Interviewer: The target is a YbhB/YbcL family Raf kinase inhibitor-like protein from Halobacteria.

Target sequence: MVAAALAGCTGDGDGDTPTSTPISDNSTLGDTTPMGDLRLTSPAFEDGEAIPRKYGHDAQNINPPLSIEKAPPETQSLTLIMDDPDAVDPAGKVWLHWIVWNIPPARTDIPEAWKPTEAIEGTNDFGNRDYDGPAPPDDRHTYRFKLYALDTTLGLPRTANKRTVEKAMQGKRLAQTVLKGTYAP

Starting minibinder: DPNLKPDPRSYYYLAIARNLLEKARKQGLTKKQRRNLKKAYEFLKEWKAKNKVKISDEELEEIKAAL

In silico complex, binder last:
Amino acid sequence: MVAAALAGCTGDGDGDTPTSTPISDNSTLGDTTPMGDLRLTSPAFEDGEAIPRKYGHDAQNINPPLSIEKAPPETQSLTLIMDDPDAVDPAGKVWLHWIVWNIPPARTDIPEAWKPTEAIEGTNDFGNRDYDGPAPPDDRHTYRFKLYALDTTLGLPRTANKRTVEKAMQGKRLAQTVLKGTYAP
Amino acid sequence: DPNLKPDPRSYYYLAIARNLLEKARKQGLTKKQRRNLKKAYEFLKEWKAKNKVKISDEELEEIKAAL
Repeated sequence: MVAAALAGCTGDGDGDTPTSTPISDNSTLGDTTPMGDLRLTSPAFEDGEAIPRKYGHDAQNINPPLSIEKAPPETQSLTLIMDDPDAVDPAGKVWLHWIVWNIPPARTDIPEAWKPTEAIEGTNDFGNRDYDGPAPPDDRHTYRFKLYALDTTLGLPRTANKRTVEKAMQGKRLAQTVLKGTYAP
Repeated sequence: DPNLKPDPRSYYYLAIARNLLEKARKQGLTKKQRRNLKKAYEFLKEWKAKNKVKISDEELEEIKAAL
């Protein structure tokens, strides 16, 4: 039951145009379907390839470097969410590794071991307001670095949880993209 | 204990153990799920002995019994 973002479309007479289908409330919050030309890359690994051991939870446990390109000119802030959907089977939920909002649209590079002063790091599922790296308990997992370009900043306290951040983004997304990386035990 | 600070991975392994206990009660565990539950059990047992995770002896025994 993976469904596209709720578009609020009540179109009449159009059955064949590929559009986002209205879906249940909770499934739209994790949508990773690319939208627009926004790009997220890393100088440390290629999309779909292994995240270097350095960035794992049991190694240095620091965020990898990231590069951001082609945010729409209307962008007022960026939100970055790193999670592990392969954790659903072992842990019962998509596991949140990193969440950062109100990243300025002018930022094109996120350094490794980033300590942002201009953006807000929220609480991840390890209980830290920080990055916590891959720590798959079983097999190789695929991790998602999701980036959203928003037409607003989010007026949220630093204590806001992932659900609150995702709800605040609804209706505000100009573009989104995902960078994937794998990590083995 | 005011000096106890949970290892951050304790939240992850607690979530794993509780999720897989629920699955064991409802439908049984796959071979992979049993391996994951065993890893969670060993982590939680070790870190409970170090006062680095808050889990009762009863819950730990329940996890062991599901292996």

All structures and binding effects here come from computation rather than measurement.

The first variant combines I16W and Q33K. The binder's Ile16 rests against target Pro90, Ala91 and Pro137, and its Gln33 hydrogen-bonds to target Asp89. I need something at least as good as the start, our working design. Does this clear that bar?

Designer: No, it is predicted to fall far short. No reliable bound structure emerges. Tryptophan may be too bulky there, but the two mutations can't be judged separately.

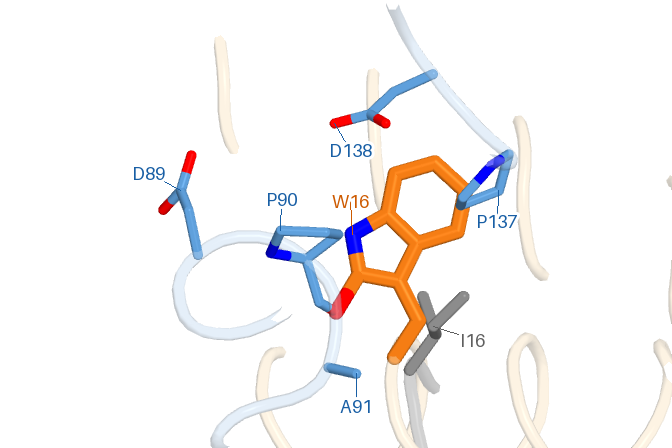
I16W near target Asp89, Pro90, Ala91, Pro137 and Asp138, with the old side chain gray, the new one orange and target residues blue. Only one of the repeated predictions is pictured each time, with dashes for its possible hydrogen bonds; the discussion ignores those that don't recur across predictions.

Interviewer: Does I16V, at that same isoleucine, improve binding, or is it a liability?

Designer: It's a predicted liability. Valine keeps target Pro90 and Ala91 but, being one carbon shorter, misses Pro137. That lost nonpolar contact may matter in this version of the binder.

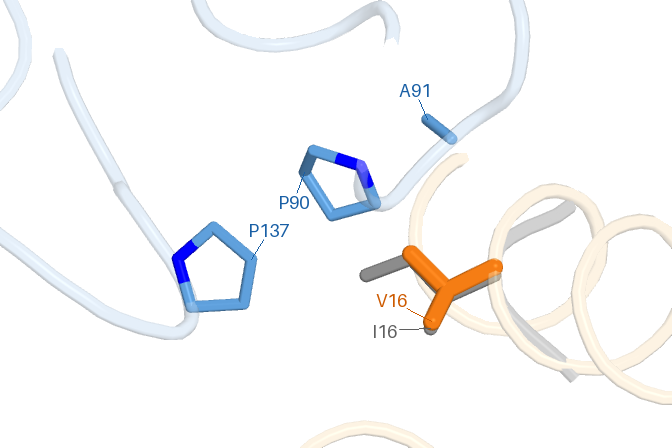
I16V beside target Pro90, Ala91 and Pro137.

Interviewer: Binder Asn19 hydrogen-bonds to the backbone of target Asp89 and Pro90 and touches Ala91 and Gly92. Imagine a variant differing only by N19I. How would its affinity compare?

Designer: Its computed affinity is much lower, and its placement on the target is uncertain. Isoleucine's side chain can't form hydrogen bonds, so it probably leaves that loop's backbone without a partner.

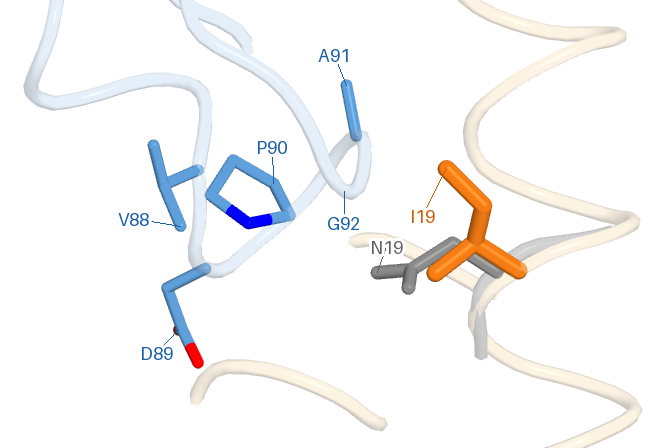
N19I laid onto the earlier design's pose, with target Val88 through Gly92.

Interviewer: Binder Tyr12 lies against target Ala91, Trp95 and Pro137, while binder Leu20 only grazes target Asp89 and Pro90. Does Y12R with L20D sacrifice binding strength?

Designer: Yes, a great deal in the prediction, with no dependable pose. Arginine likely suits that nonpolar patch poorly, and aspartate could repel target Asp89. Either or both may be responsible.

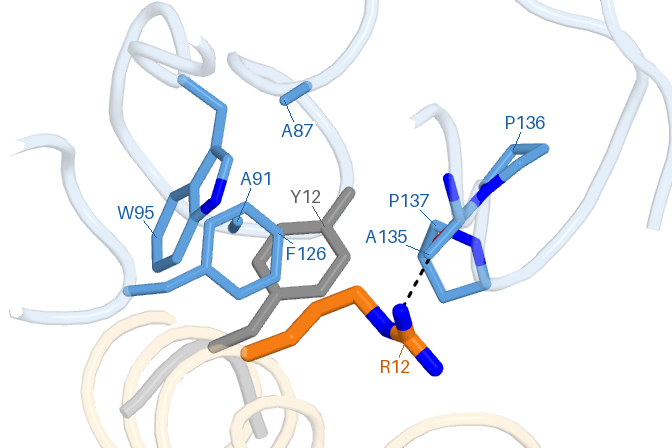
Y12R among target residues including Ala91, Trp95 and Pro137.

Interviewer: If we pair Y12R with L20F instead, do we lose affinity?

Designer: Yes, predicted affinity falls steeply, again without a convincing complex. Suspicion falls on the shared arginine, though neither variant isolates it.

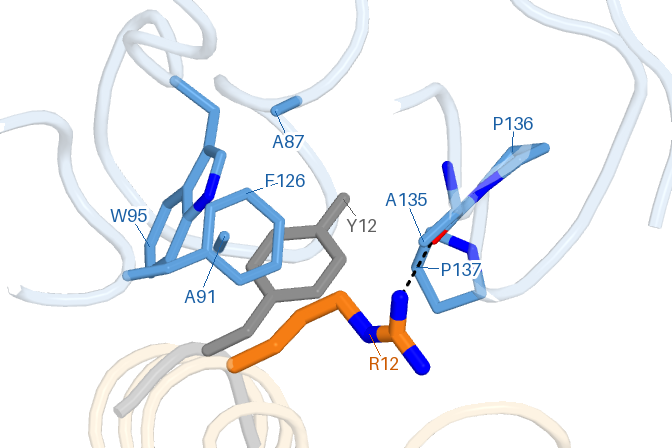
Y12R with nearby target residues, including Ala87, Trp95 and Phe126.

Interviewer: I16E replaces the binder's first-helix isoleucine that rests on target Pro90, Ala91 and Pro137. Is that variant at least as good as the working design?

Designer: No, it is predicted to be far worse, and no clear binding position emerges. Burying a negative charge against those nonpolar residues is probably costly, since glutamate would shed its water with no partner to compensate.

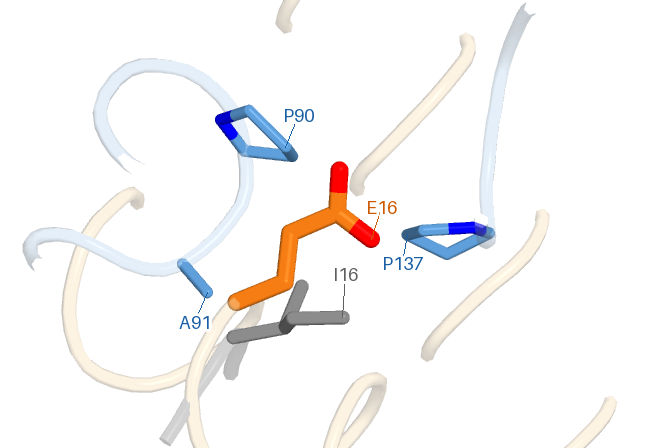
I16E beside target Pro90, Ala91 and Pro137.

Interviewer: Y12F changes the binder tyrosine against target Ala91, Trp95 and Pro137, and A17G changes a first-helix residue with no steady target contact. Does that pair help or hurt?

Designer: It improves predicted binding, and both mutations are carried forward. Phenylalanine keeps target Ala91, Trp95 and Pro137 and adds Ala87. Dropping the hydroxyl plausibly suits this nonpolar patch, but I can't separate that from the glycine's effect.

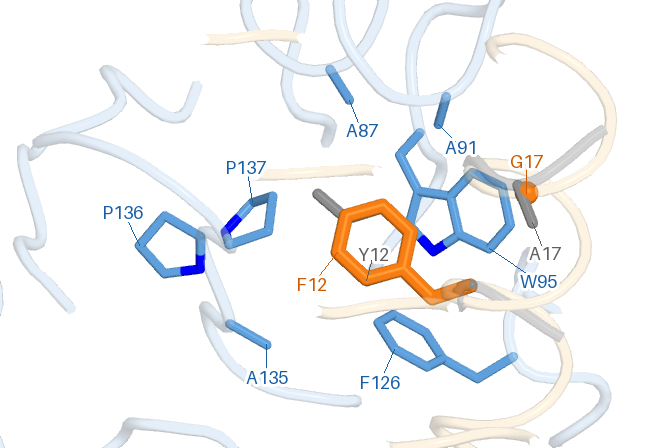
Y12F and A17G, with target residues including Ala87, Ala91, Trp95 and Pro137.

Interviewer: On the binder's second helix, Asn36 touches and hydrogen-bonds to target Asp138. How would affinity compare with N36L as the only change?

Designer: Computed affinity is roughly unchanged, so Asn36 stays. Leucine meets target Pro90 and Pro137 instead, while binder Lys32 loses its salt bridge to target Asp138 and binder Gln33 its bond to target Asp89. New packing seems to offset lost polar contacts.

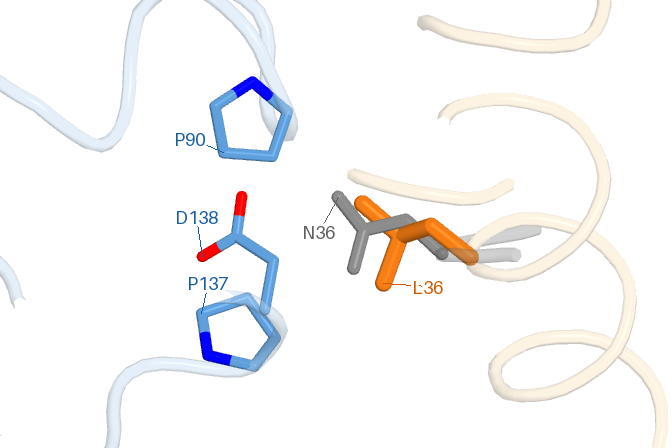
N36L with target Pro90, Pro137 and Asp138.

Interviewer: Arg9, early in the binder's first helix, touches target His57 and forms a salt bridge with Asp58. Does R9M cost any strength?

Designer: No, modelled strength improves, and Met9 joins the working design. The salt bridge goes, but methionine keeps target His57 and adds Phe126 and Ala135. A flexible nonpolar chain probably gains more there than the charge pair provides.

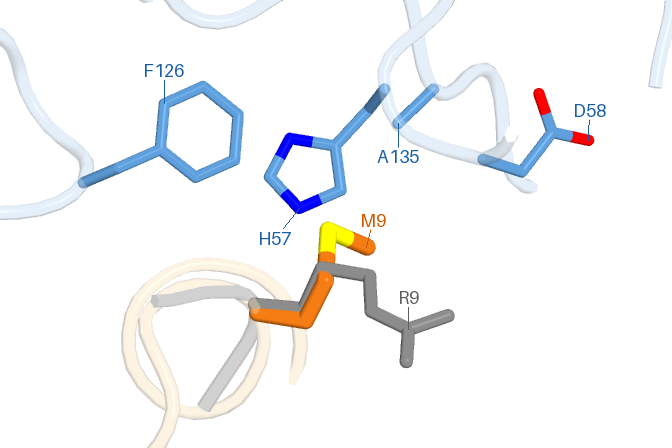
R9M with target His57, Asp58, Phe126 and Ala135.

Interviewer: Phe43, in the binder's second helix, has no steady contact with the target. If we make F43M, do we lose affinity?

Designer: No, we gain it in the prediction, so Met43 is kept. It makes no steady target contact either. Elsewhere, binder Tyr13 gains target Pro137, and binder Asn36 loses a contact with target Pro90. The helices may settle differently, but the contacts don't clearly explain the gain.

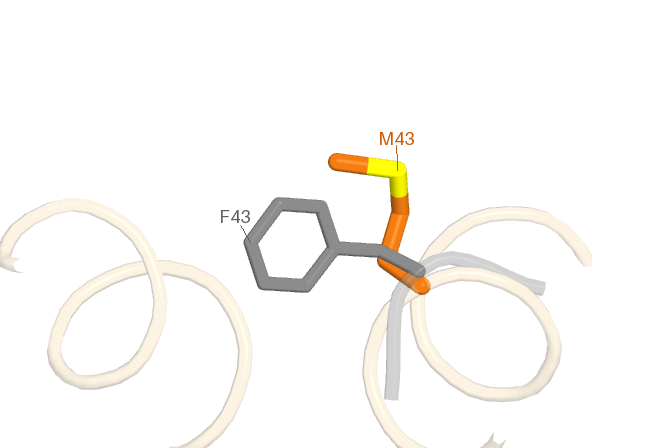
F43M, with no target residue close enough to be drawn.

Interviewer: Binder Phe12 now touches target Ala87, Ala91, Trp95, Phe126 and Pro137, and binder Asn19 still holds the loop backbone. Does F12Y with N19V meet the working design's standard?

Designer: No, computed affinity drops sharply. Tyrosine loses target Ala87, and valine touches only Ala91, with both backbone hydrogen bonds gone. Target Asp89 trades its bond to binder Gln33 for a salt bridge with binder Lys23. Given N19I, I suspect the missing backbone bonds, though both mutations may contribute.

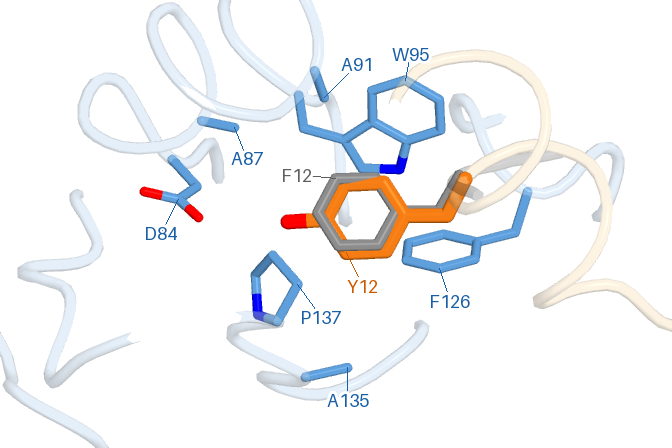
F12Y among target residues including Ala87, Ala91, Trp95, Phe126 and Pro137.

Interviewer: Is F12L alone, in that same nonpolar patch, an improvement or a liability?

Designer: Neither; it's predicted to be neutral, and Phe12 stays. Leucine keeps only target Trp95, so the contacts don't explain the tie. Nonpolar character may matter more here than an aromatic ring.

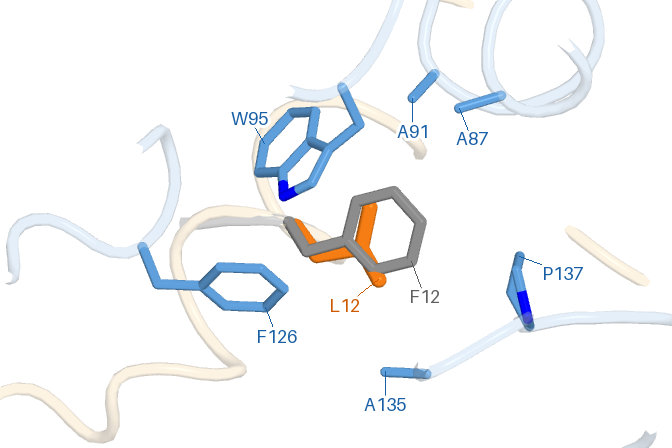
F12L among target residues including Ala91, Trp95 and Phe126.

Interviewer: Binder Met9 lies against target His57, Phe126 and Ala135, and binder Asn19 bonds to the backbone of target Asp89 and Pro90. Imagine M9E and N19L together. How would affinity compare?

Designer: It is far lower in the prediction, with no trustworthy bound arrangement. Leucine can't make the backbone bonds, and glutamate would bring negative charge near target Asp58. Both are plausible causes.

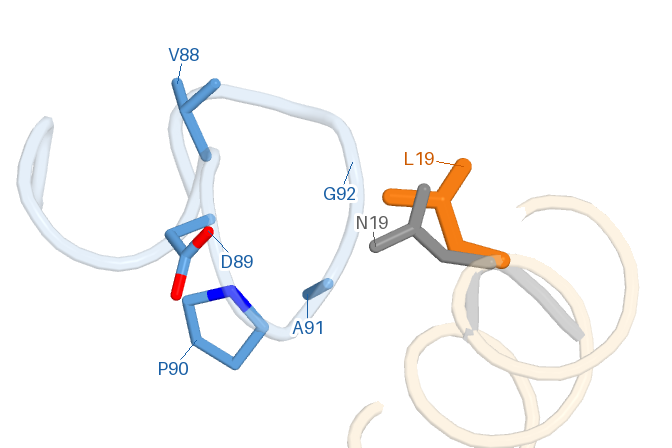
N19L laid onto the earlier design's pose, with target Val88 through Gly92.

Interviewer: Binder Gln33 and Asn36 hydrogen-bond to target Asp89 and Asp138, respectively. Does Q33R with N36Y sacrifice binding strength?

Designer: No, expected strength is about the same, and neither is kept. Arginine forms a salt bridge with target Asp89. Tyrosine touches target Pro90, Pro137, Asp138 and Asp139 and hydrogen-bonds to Asp139 and His141. Meanwhile, binder Arg35 replaces Lys32 at target Asp138, and binder Ile16 loses target Pro137. Those shifts, and the cost of stripping water from polar groups, may cancel the gains.

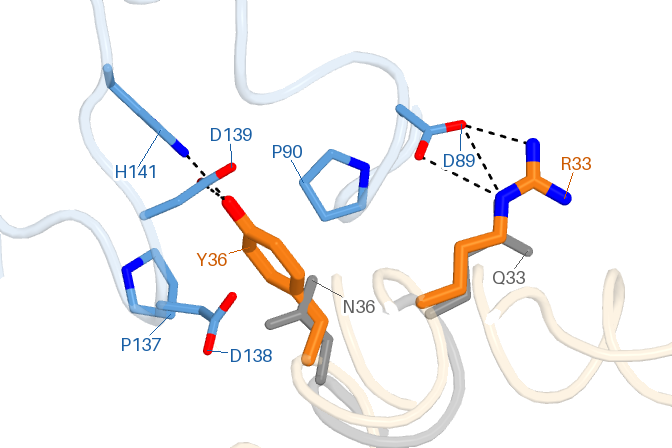
N36Y and Q33R with target Asp89, Pro90, Pro137, Asp138, Asp139 and His141.

Interviewer: In the working design, Ile16 still touches target Pro90, Ala91 and Pro137. If we make I16V in this setting, do we lose affinity?

Designer: No, modelled affinity is preserved this time, though Ile16 stays. Valine again misses target Pro137, and binder Phe12 loses target Ala87 and Phe126. Perhaps binder Tyr13, which now reaches that proline, makes the shorter side chain tolerable.

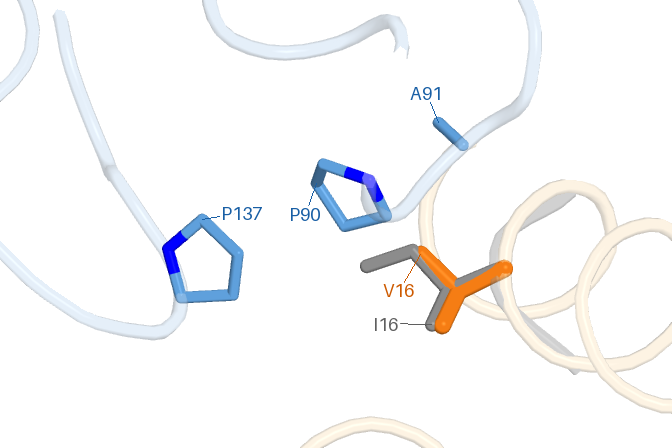
I16V with target Pro90, Ala91 and Pro137.

Interviewer: Y13L replaces that first-helix tyrosine against target Pro137. Does it clear the bar set by the working design?

Designer: No, predicted affinity falls a long way. Leucine has no steady target contact, and binder Met9 loses target Phe126. The tyrosine may both cover the proline and help position the helix.

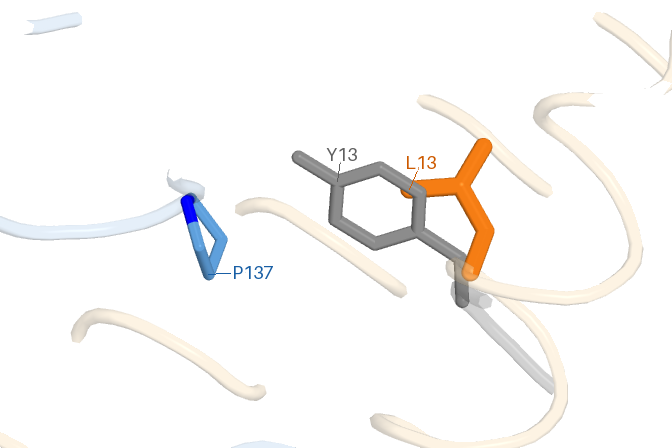
Y13L beside target Pro137.

Interviewer: Q33D replaces the binder glutamine that hydrogen-bonds to target Asp89. Does it improve binding, or is it a liability?

Designer: Neither; it is predicted to be neutral and isn't carried forward. The hydrogen bond gives way to two nearby negative charges. The contacts don't explain why that is tolerated, though water may screen the repulsion.

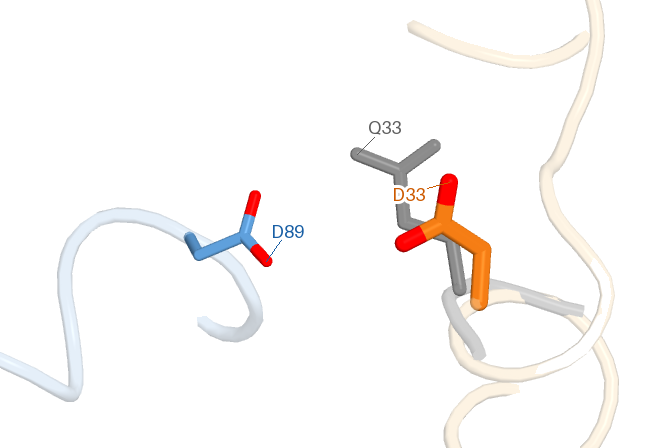
Q33D beside target Asp89.

Interviewer: Which design comes out best overall?

Designer: The one carrying R9M, Y12F, A17G and F43M, which has a confidently modelled interface and is predicted to bind far better than the start.

Its sequence: DPNLKPDPMSYFYLAIGRNLLEKARKQGLTKKQRRNLKKAYEMLKEWKAKNKVKISDEELEEIKAAL

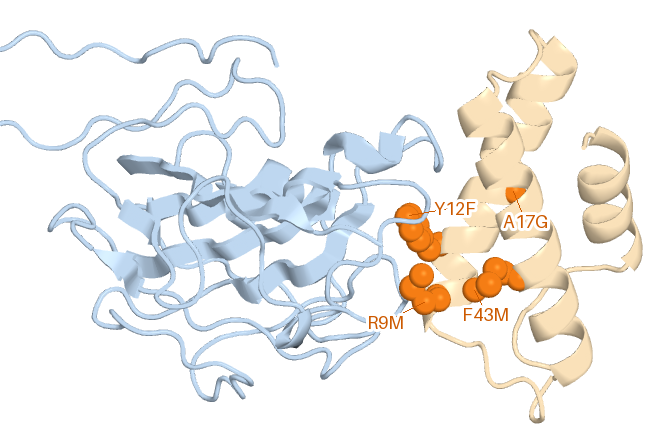
The final complex, with the target pale blue, the binder pale orange and side chains that differ from the start as orange spheres.

Interviewer: What does this target want from a binder?

Designer: The predictions favor a first helix that lays nonpolar side chains against target Trp95 and the surrounding loops. On the binder, that means methionine over arginine at 9, phenylalanine or leucine at 12, tyrosine at 13 and isoleucine at 16, where valine is tolerated only in the later design. They also favor binder Asn19 as a polar anchor to the backbone of target Asp89 and Pro90.

The binder's second helix faces target Asp89, Asp138 and Asp139 and looks more forgiving: positions 33 and 36 accept several chemistries without predicted gain. Away from the interface, methionine is favored over phenylalanine at binder position 43.

The predictions argue against glutamate at binder position 16, nonpolar replacements for Asn19, leucine at 13 and probably arginine at 12. Tryptophan at 16 is also suspect, although it appears only alongside another mutation.